Side-chain replacements in a minibinder against a Haloquadratum walsbyi protein

One glutamate on a strand of the target met both a tryptophan and an arginine of the starting binder. Around it lay exposed valines and isoleucines, a short loop and several more acidic residues. The target was the archaeal flagellin N-terminal-like domain protein of Haloquadratum walsbyi, and a 69-residue minibinder covered this site with its second and third helices. All structures and binding outcomes here were computed, with no measurements behind them.

Target: MSGTAVLTSMAGCATIRDFTSDVALEEVNVFNMVDRQIKGSIEVVAPAGDIVIERTFELEHEQDQNIADVFGVTGEYVVNVELINTEIAGTSQAIKTVSIDDTNEQRIGAVLNTTQASEPIVIRVGTTPKDFLEVGN

Starting binder: PSEEEEIDAFLEEAFAEFRRERRGLSMSEIVQALLAAGQEKYPSVSASQLWRLVIRVLRRRRRRRRAAQ

A model of the two together, with the target as the first chain:
Amino acid sequence: MSGTAVLTSMAGCATIRDFTSDVALEEVNVFNMVDRQIKGSIEVVAPAGDIVIERTFELEHEQDQNIADVFGVTGEYVVNVELINTEIAGTSQAIKTVSIDDTNEQRIGAVLNTTQASEPIVIRVGTTPKDFLEVGN
Amino acid sequence: PSEEEEIDAFLEEAFAEFRRERRGLSMSEIVQALLAAGQEKYPSVSASQLWRLVIRVLRRRRRRRRAAQ
Repeated sequence: MSGTAVLTSMAGCATIRDFTSDVALEEVNVFNMVDRQIKGSIEVVAPAGDIVIERTFELEHEQDQNIADVFGVTGEYVVNVELINTEIAGTSQAIKTVSIDDTNEQRIGAVLNTTQASEPIVIRVGTTPKDFLEVGN
Repeated sequence: PSEEEEIDAFLEEAFAEFRRERRGLSMSEIVQALLAAGQEKYPSVSASQLWRLVIRVLRRRRRRRRAAQ
């Protein structure tokens, strides 16, 4: 049952599940899609003004960090992501307000990438890994 | 007074003004408004430093509320 993430196609089918099928989301997630290690921090302010996340991350290419036990209520969350001693296309920080309307299904994702030069740090709401990792289109 | 103390005082007063004049603003709207006001008033200060000072205001006001109860 839990071996899906390690399976390789036997029949020469090139369709191996993309990396998104191996990601287990929690409530707040950081994904490094840049082809190098990125260090940074993430802070999240809950609707009542409490700082509910204050974490650092150090992620290799295609690694993610997942943080549970964040959403106590629905509402608007303010997310700050800062890169430490580095930039992606001249950007080292993003601050975004996102709405969580369903604390059981919705997740926050911060995606570090080079495919959207105008938005190297994407902060958004989604429910599945694909909602976050398809920004490379 | 240091620049940091000056900015802190400005943000604290701005928070109070937003709460008083714009009833119904969410905390997220107040945070964004404080960042915008700080950037306008102190354009040479980085967004990172303004974020830190806004967070300090939020923590201080929460502590005062708890102490008053």

Every replacement was made in the binder. Each mutant was built from and compared with the parent sequence, meaning the best design so far, which changed only where stated.

1. With the parent sequence as the baseline, p.Ser48Asn with p.Arg59His sharply lowered predicted affinity. On helix 3, Ser48 had hydrogen-bonded to target Glu82 and, through backbone, Gln93, while Arg59 had lain against target Ile51 and paired with Glu54. The mutant had no reliable pose, and the two effects could not be separated.

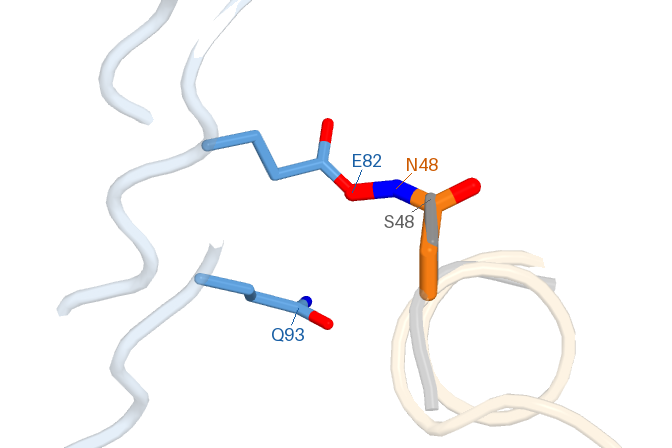
The p.Ser48Asn replacement, with the old side chain gray, the new one orange, and target Glu82 and Gln93 blue. In every panel, a dashed line is a polar contact in that particular model; the text follows the consensus of the predictions, so the two can differ.

2. With p.Gln32Tyr and p.Leu58Arg, the binder was expected to bind far less avidly. Position 32, on helix 2, traded a hydrogen bond to target Thr97 for packing against Val78 and Ile95. Position 58, on helix 3, left target Val45 for the backbone of Ala48 and Gly49. Binder Met27 and Ser28 gained backbone bonds to target Pro47, but Ser26 and Ser28 lost target Glu76, suggesting a costly shift in position.

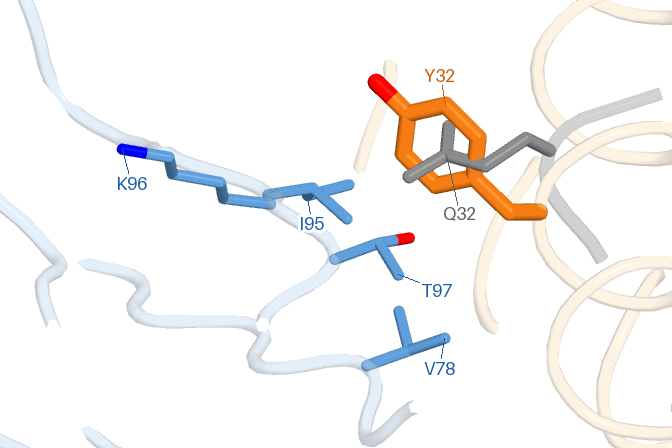
The p.Gln32Tyr replacement beside target Val78, Ile95 and Thr97.

3. Modelling p.Arg52Ile with p.Leu58Lys suggested much poorer binding. Helix 3 gave up the salt bridges from Arg52 to target Glu43 and Glu82, and acquired a charge where leucine had met target Val45. Either could explain why no convincing complex emerged.

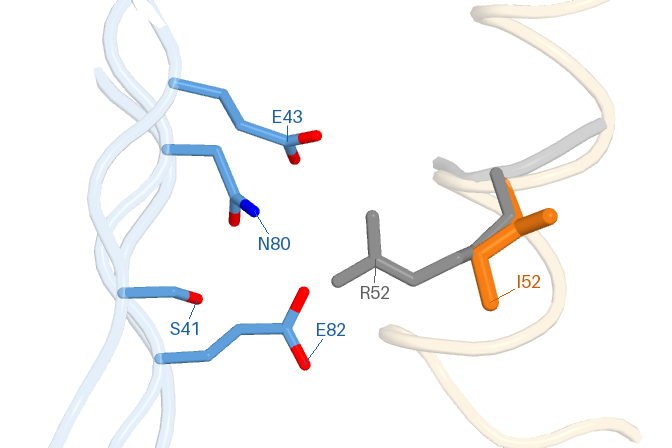
The p.Arg52Ile replacement, laid onto the parent's pose, near target Glu43 and Glu82.

4. For p.Arg59Asn, the predicted effect on binding was unfavorable. The short, neutral asparagine only grazed target Ile51 and made no salt bridge to Glu54. Arginine probably suited this spot because it offered both a long aliphatic stem and a charged tip.

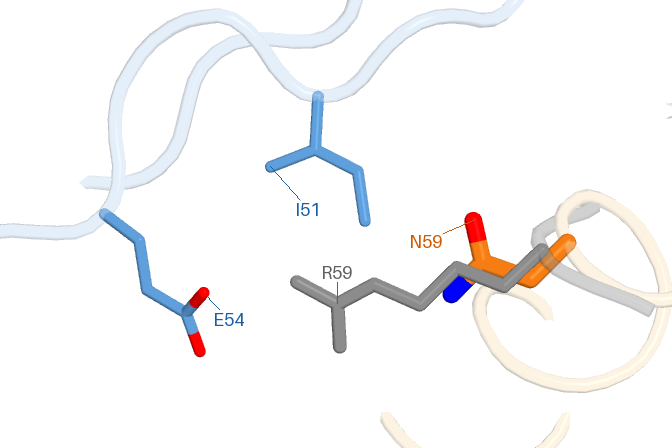
The p.Arg59Asn replacement with target Ile51 and Glu54.

5. As a result of p.Leu58Met, computed affinity decreased. Methionine lost the packing on target Val45 and merely brushed Gly49. Contacts also rearranged around helix 2, where binder Ser26 lost its hydrogen bond to target Glu76. Hydrophobicity alone was apparently not enough at position 58.

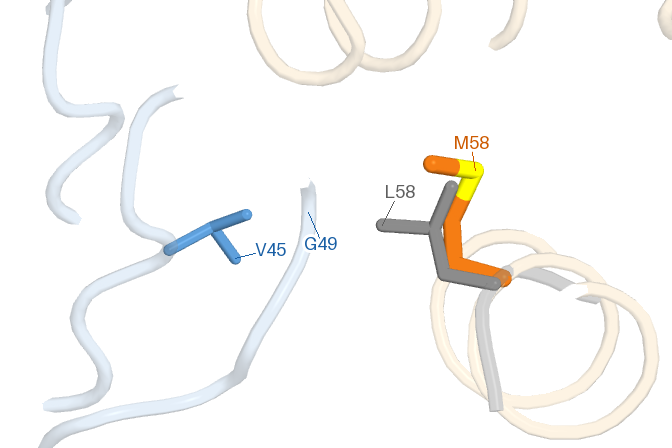
The p.Leu58Met replacement with target Val45 and Gly49.

6. Relative to the parent sequence, p.Trp51Ser greatly lowered predicted affinity. From helix 3, Trp51 had hydrogen-bonded to target Glu43 and rested across Glu43, Val45, Val78, Asn80 and Ile95. Serine presumably left most of that surface uncovered, and the mutant could not be placed with confidence.

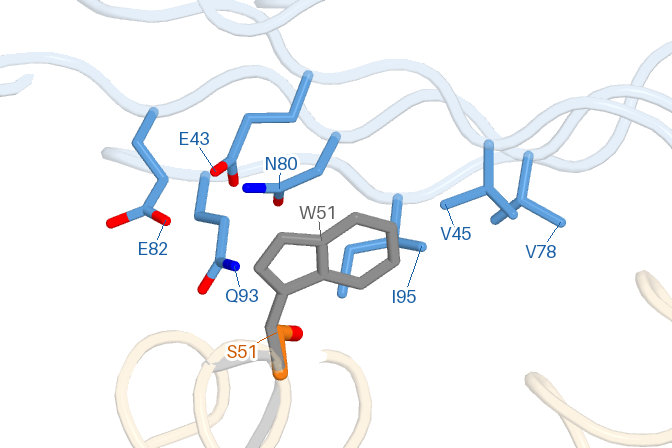
The p.Trp51Ser replacement, laid onto the parent's pose, among target Glu43, Val45, Val78 and Ile95.

7. With p.Val31Trp, the binder was predicted to bind much less avidly. Val31 on helix 2 had sat against target Val78. No dependable pose was found, but an indole was probably too bulky for a space that valine had filled.

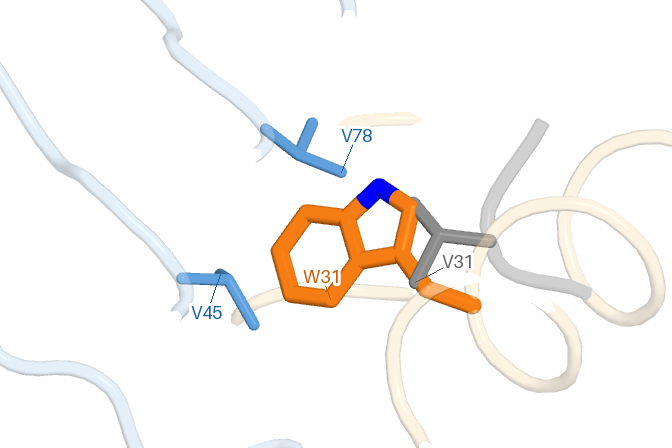
The p.Val31Trp replacement near target Val45 and Val78.

8. Modelling p.Ser28Glu pointed to far poorer binding. Ser28 on helix 2 had packed against target Glu76 and hydrogen-bonded to it. A longer, acidic side chain probably crowded and repelled that glutamate, though the mutant's placement remained uncertain.

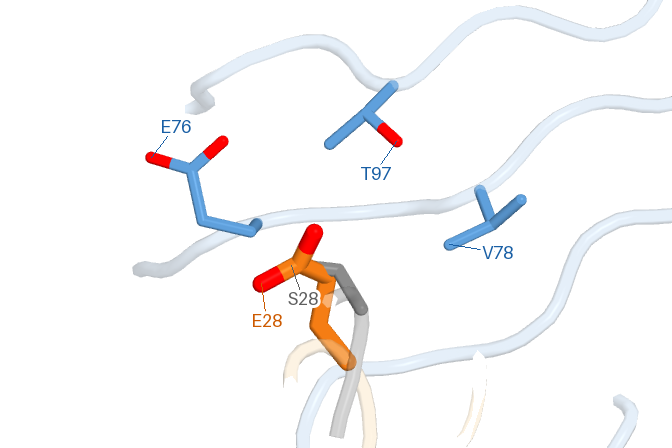
The p.Ser28Glu replacement beside target Glu76, Val78 and Thr97.

9. For p.Trp51Tyr, the computed effect was strongly unfavorable. Even with an aromatic ring retained, no well-defined complex resulted. The smaller phenol seemingly could not reproduce the indole's combination of broad packing and a hydrogen bond to target Glu43.

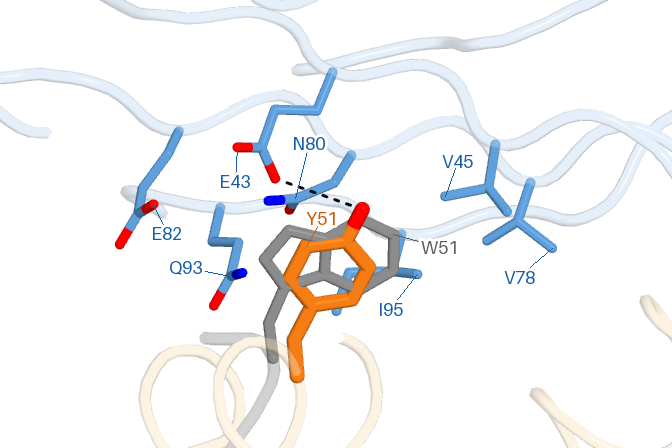
The p.Trp51Tyr replacement among target Glu43, Val45, Asn80 and Ile95.

10. As a result of p.Ile55Thr and p.Leu58Glu, predicted affinity fell steeply. These helix 3 residues had covered target Ile51 and Val45, respectively. Polar groups would be poor partners for that nonpolar patch, but the mutant gave no trustworthy pose and neither replacement was tested alone.

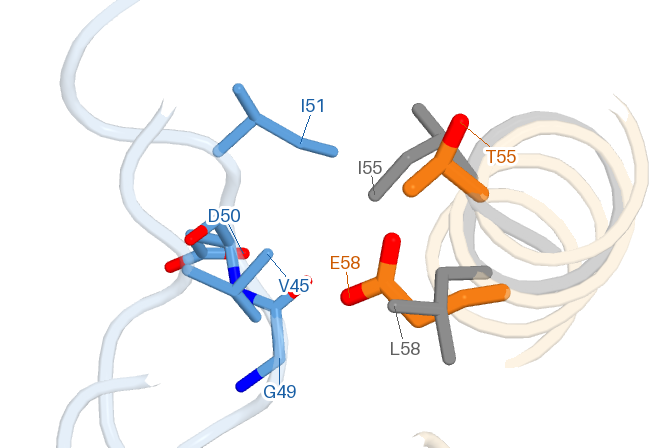
The p.Ile55Thr and p.Leu58Glu replacements, laid onto the parent's pose, with target Val45 and Ile51.

11. Against the parent sequence, p.Ser48Tyr with p.Arg62His greatly lowered modelled affinity. Arg62 on helix 3 had packed against target Asp50 and formed a salt bridge that a mostly neutral histidine would struggle to keep. Tyrosine may also have been too large for serine's place beside target Glu82. The binding geometry was unresolved.

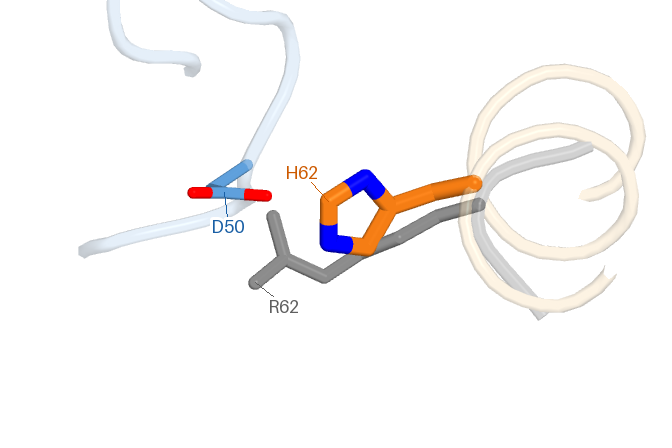
The p.Arg62His replacement, laid onto the parent's pose, beside target Asp50.

12. With p.Ala47Ser and p.Trp51Val, the binder was expected to bind far less avidly. No reliable pose emerged. Ala47 on helix 3 had scarcely reached target Gln93, so loss of the indole was the likelier cause, in line with both single replacements at position 51.

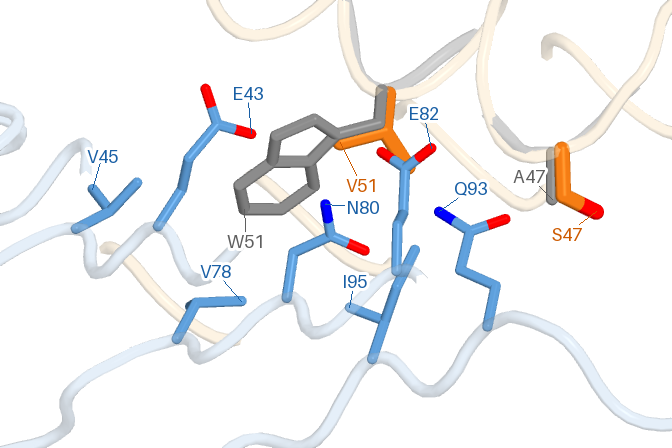
The p.Trp51Val and p.Ala47Ser replacements, laid onto the parent's pose, near target Glu43, Gln93 and Ile95.

13. Modelling p.Ile55Leu suggested better binding. Leucine kept the contact with target Ile51 and also reached Glu43, while binder Arg65 gained a salt bridge to target Asp50. Moving the branch one carbon outward may have improved the fit while keeping the position nonpolar. This mutant became the parent sequence.

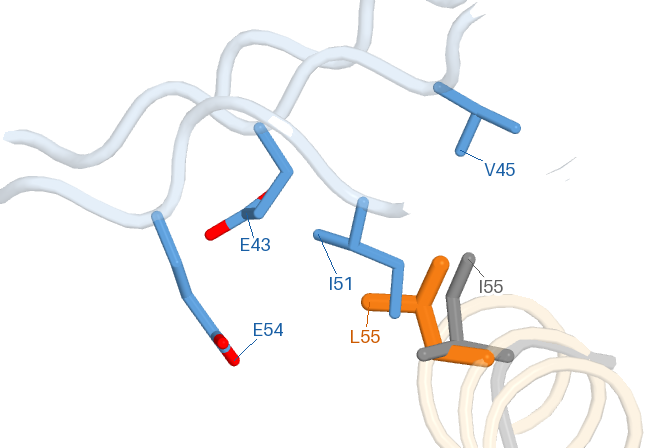
The p.Ile55Leu replacement with target Glu43 and Ile51.

14. For p.Met27Ile with p.Glu29Asp, the predicted effect was favorable. On helix 2, Ile27 retained methionine's contacts with target Ala48 and Gly49 and added Pro47. Glu29 had lacked a steady partner, and Asp29 lay near the like-charged target Glu76, which hardly explained a gain. The added loop packing seemed the likelier reason, but it was not isolated. Both replacements were carried forward.

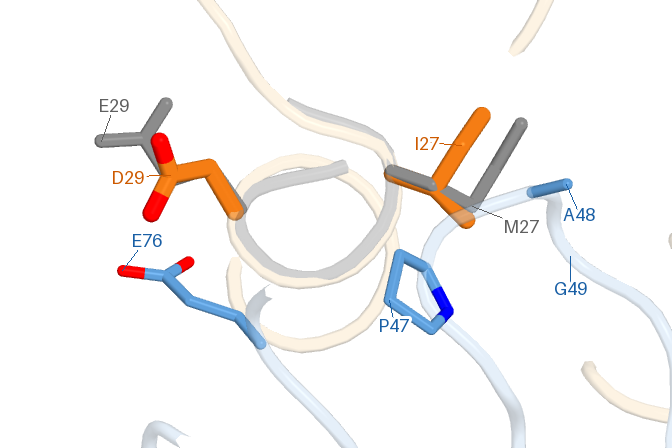
The p.Met27Ile and p.Glu29Asp replacements with target Pro47, Ala48, Gly49 and Glu76.

15. After p.Ser26Ala and p.Arg65Met, computed affinity roughly held. Position 26, in the loop before helix 2, lost its hydrogen bond to target Glu76. Arg65 on helix 3 had only skimmed target Ala48 and Asp50 in this parent, and methionine found no lasting contact. These peripheral interactions seemed to matter little, and neither replacement was kept.

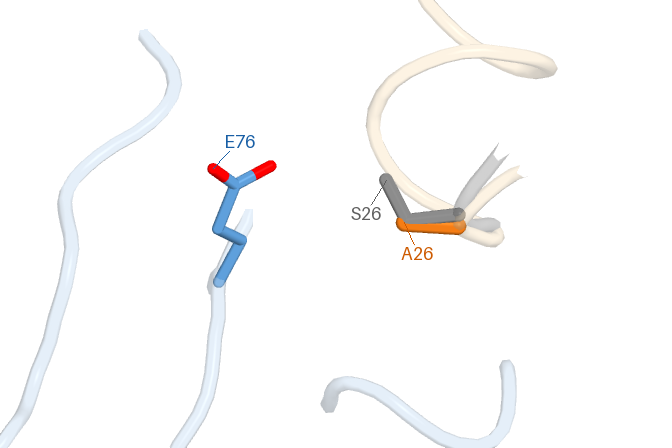
The p.Ser26Ala replacement beside target Glu76.

16. With the parent sequence as the baseline, p.Leu58Ile sharply lowered predicted affinity. Isoleucine settled against target Gly49 instead of Val45. As the two side chains are isomers, shape was the probable cause.

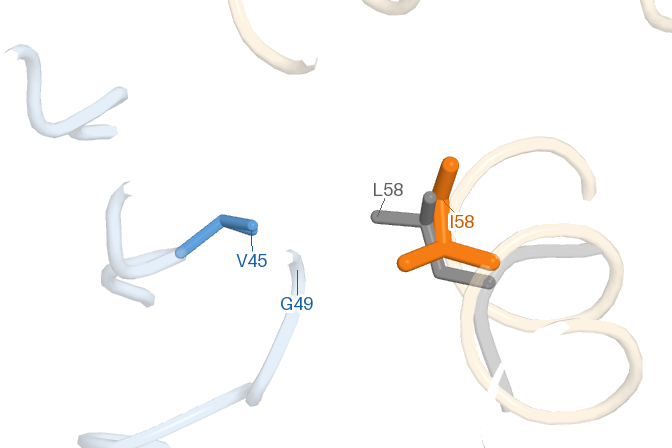
The p.Leu58Ile replacement with target Val45 and Gly49.

17. With p.Leu58Met, now in the updated parent sequence, the binder was predicted to bind much less avidly. Methionine packed against target Gly49 but again missed Val45, reinforcing the inference that the loop was no substitute for that valine.

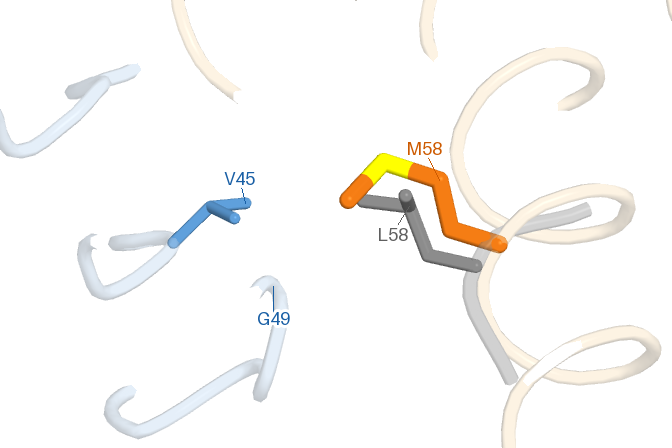
The p.Leu58Met replacement near target Val45 and Gly49.

18. Modelling p.Ser28Ala with p.Ala47Leu suggested better binding. Ala28 packed against target Glu76 in place of serine's hydrogen bond, and Leu47 turned a glancing contact into packing on target Gln93 and Ile95. Binder Ile27 lost its contact with target Ala48. The extra buried surface may have outweighed the losses, though neither replacement could be credited alone. Both were kept.

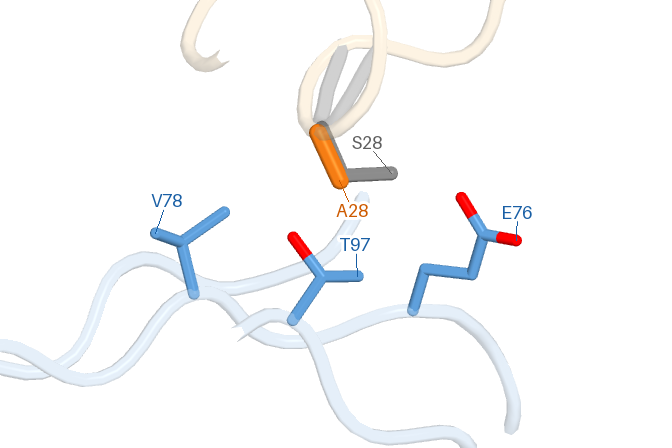
The p.Ser28Ala replacement beside target Glu76, Val78 and Thr97.

The best design combined p.Met27Ile, p.Ser28Ala, p.Glu29Asp, p.Ala47Leu and p.Ile55Leu. It was predicted to bind far better than the starting binder, with a confidently modelled interface.

Final binder: PSEEEEIDAFLEEAFAEFRRERRGLSIADIVQALLAAGQEKYPSVSLSQLWRLVLRVLRRRRRRRRAAQ

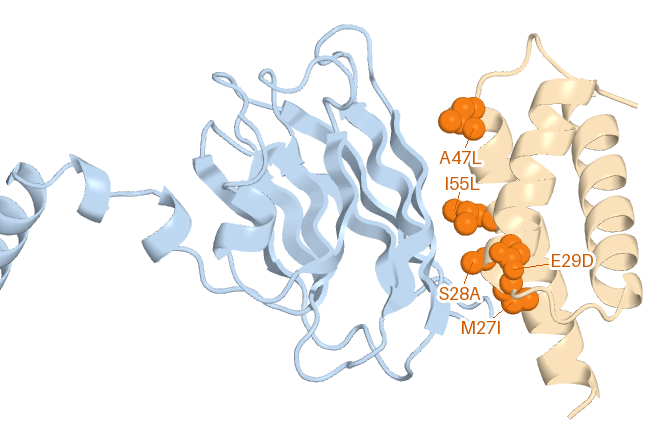
The final complex, with the target pale blue, the binder pale orange, and side chains that differ from the start as orange spheres.

The predictions favored a closely fitted nonpolar core on helix 3: Trp51 spanning the target's strands and bonding to Glu43, Leu58 on target Val45, and Leu55 on target Ile51. Helix 2 added a compact Val31 against target Val78 and Leu35, never varied, against target Ile95. At the edges, Ile27 on target Pro47, Ala28 on target Glu76, and Leu47 on target Gln93 and Ile95 were favored, each as part of a pair.

Around the core, the predictions favored partners for the target's acids, most clearly binder Arg59 for Glu54. Support for keeping binder Ser48, Arg52 and Arg62 came only from double mutants. They disfavored smaller side chains at 51, bulk at 31, glutamate at 28, and every tested departure from leucine at 58, however conservative.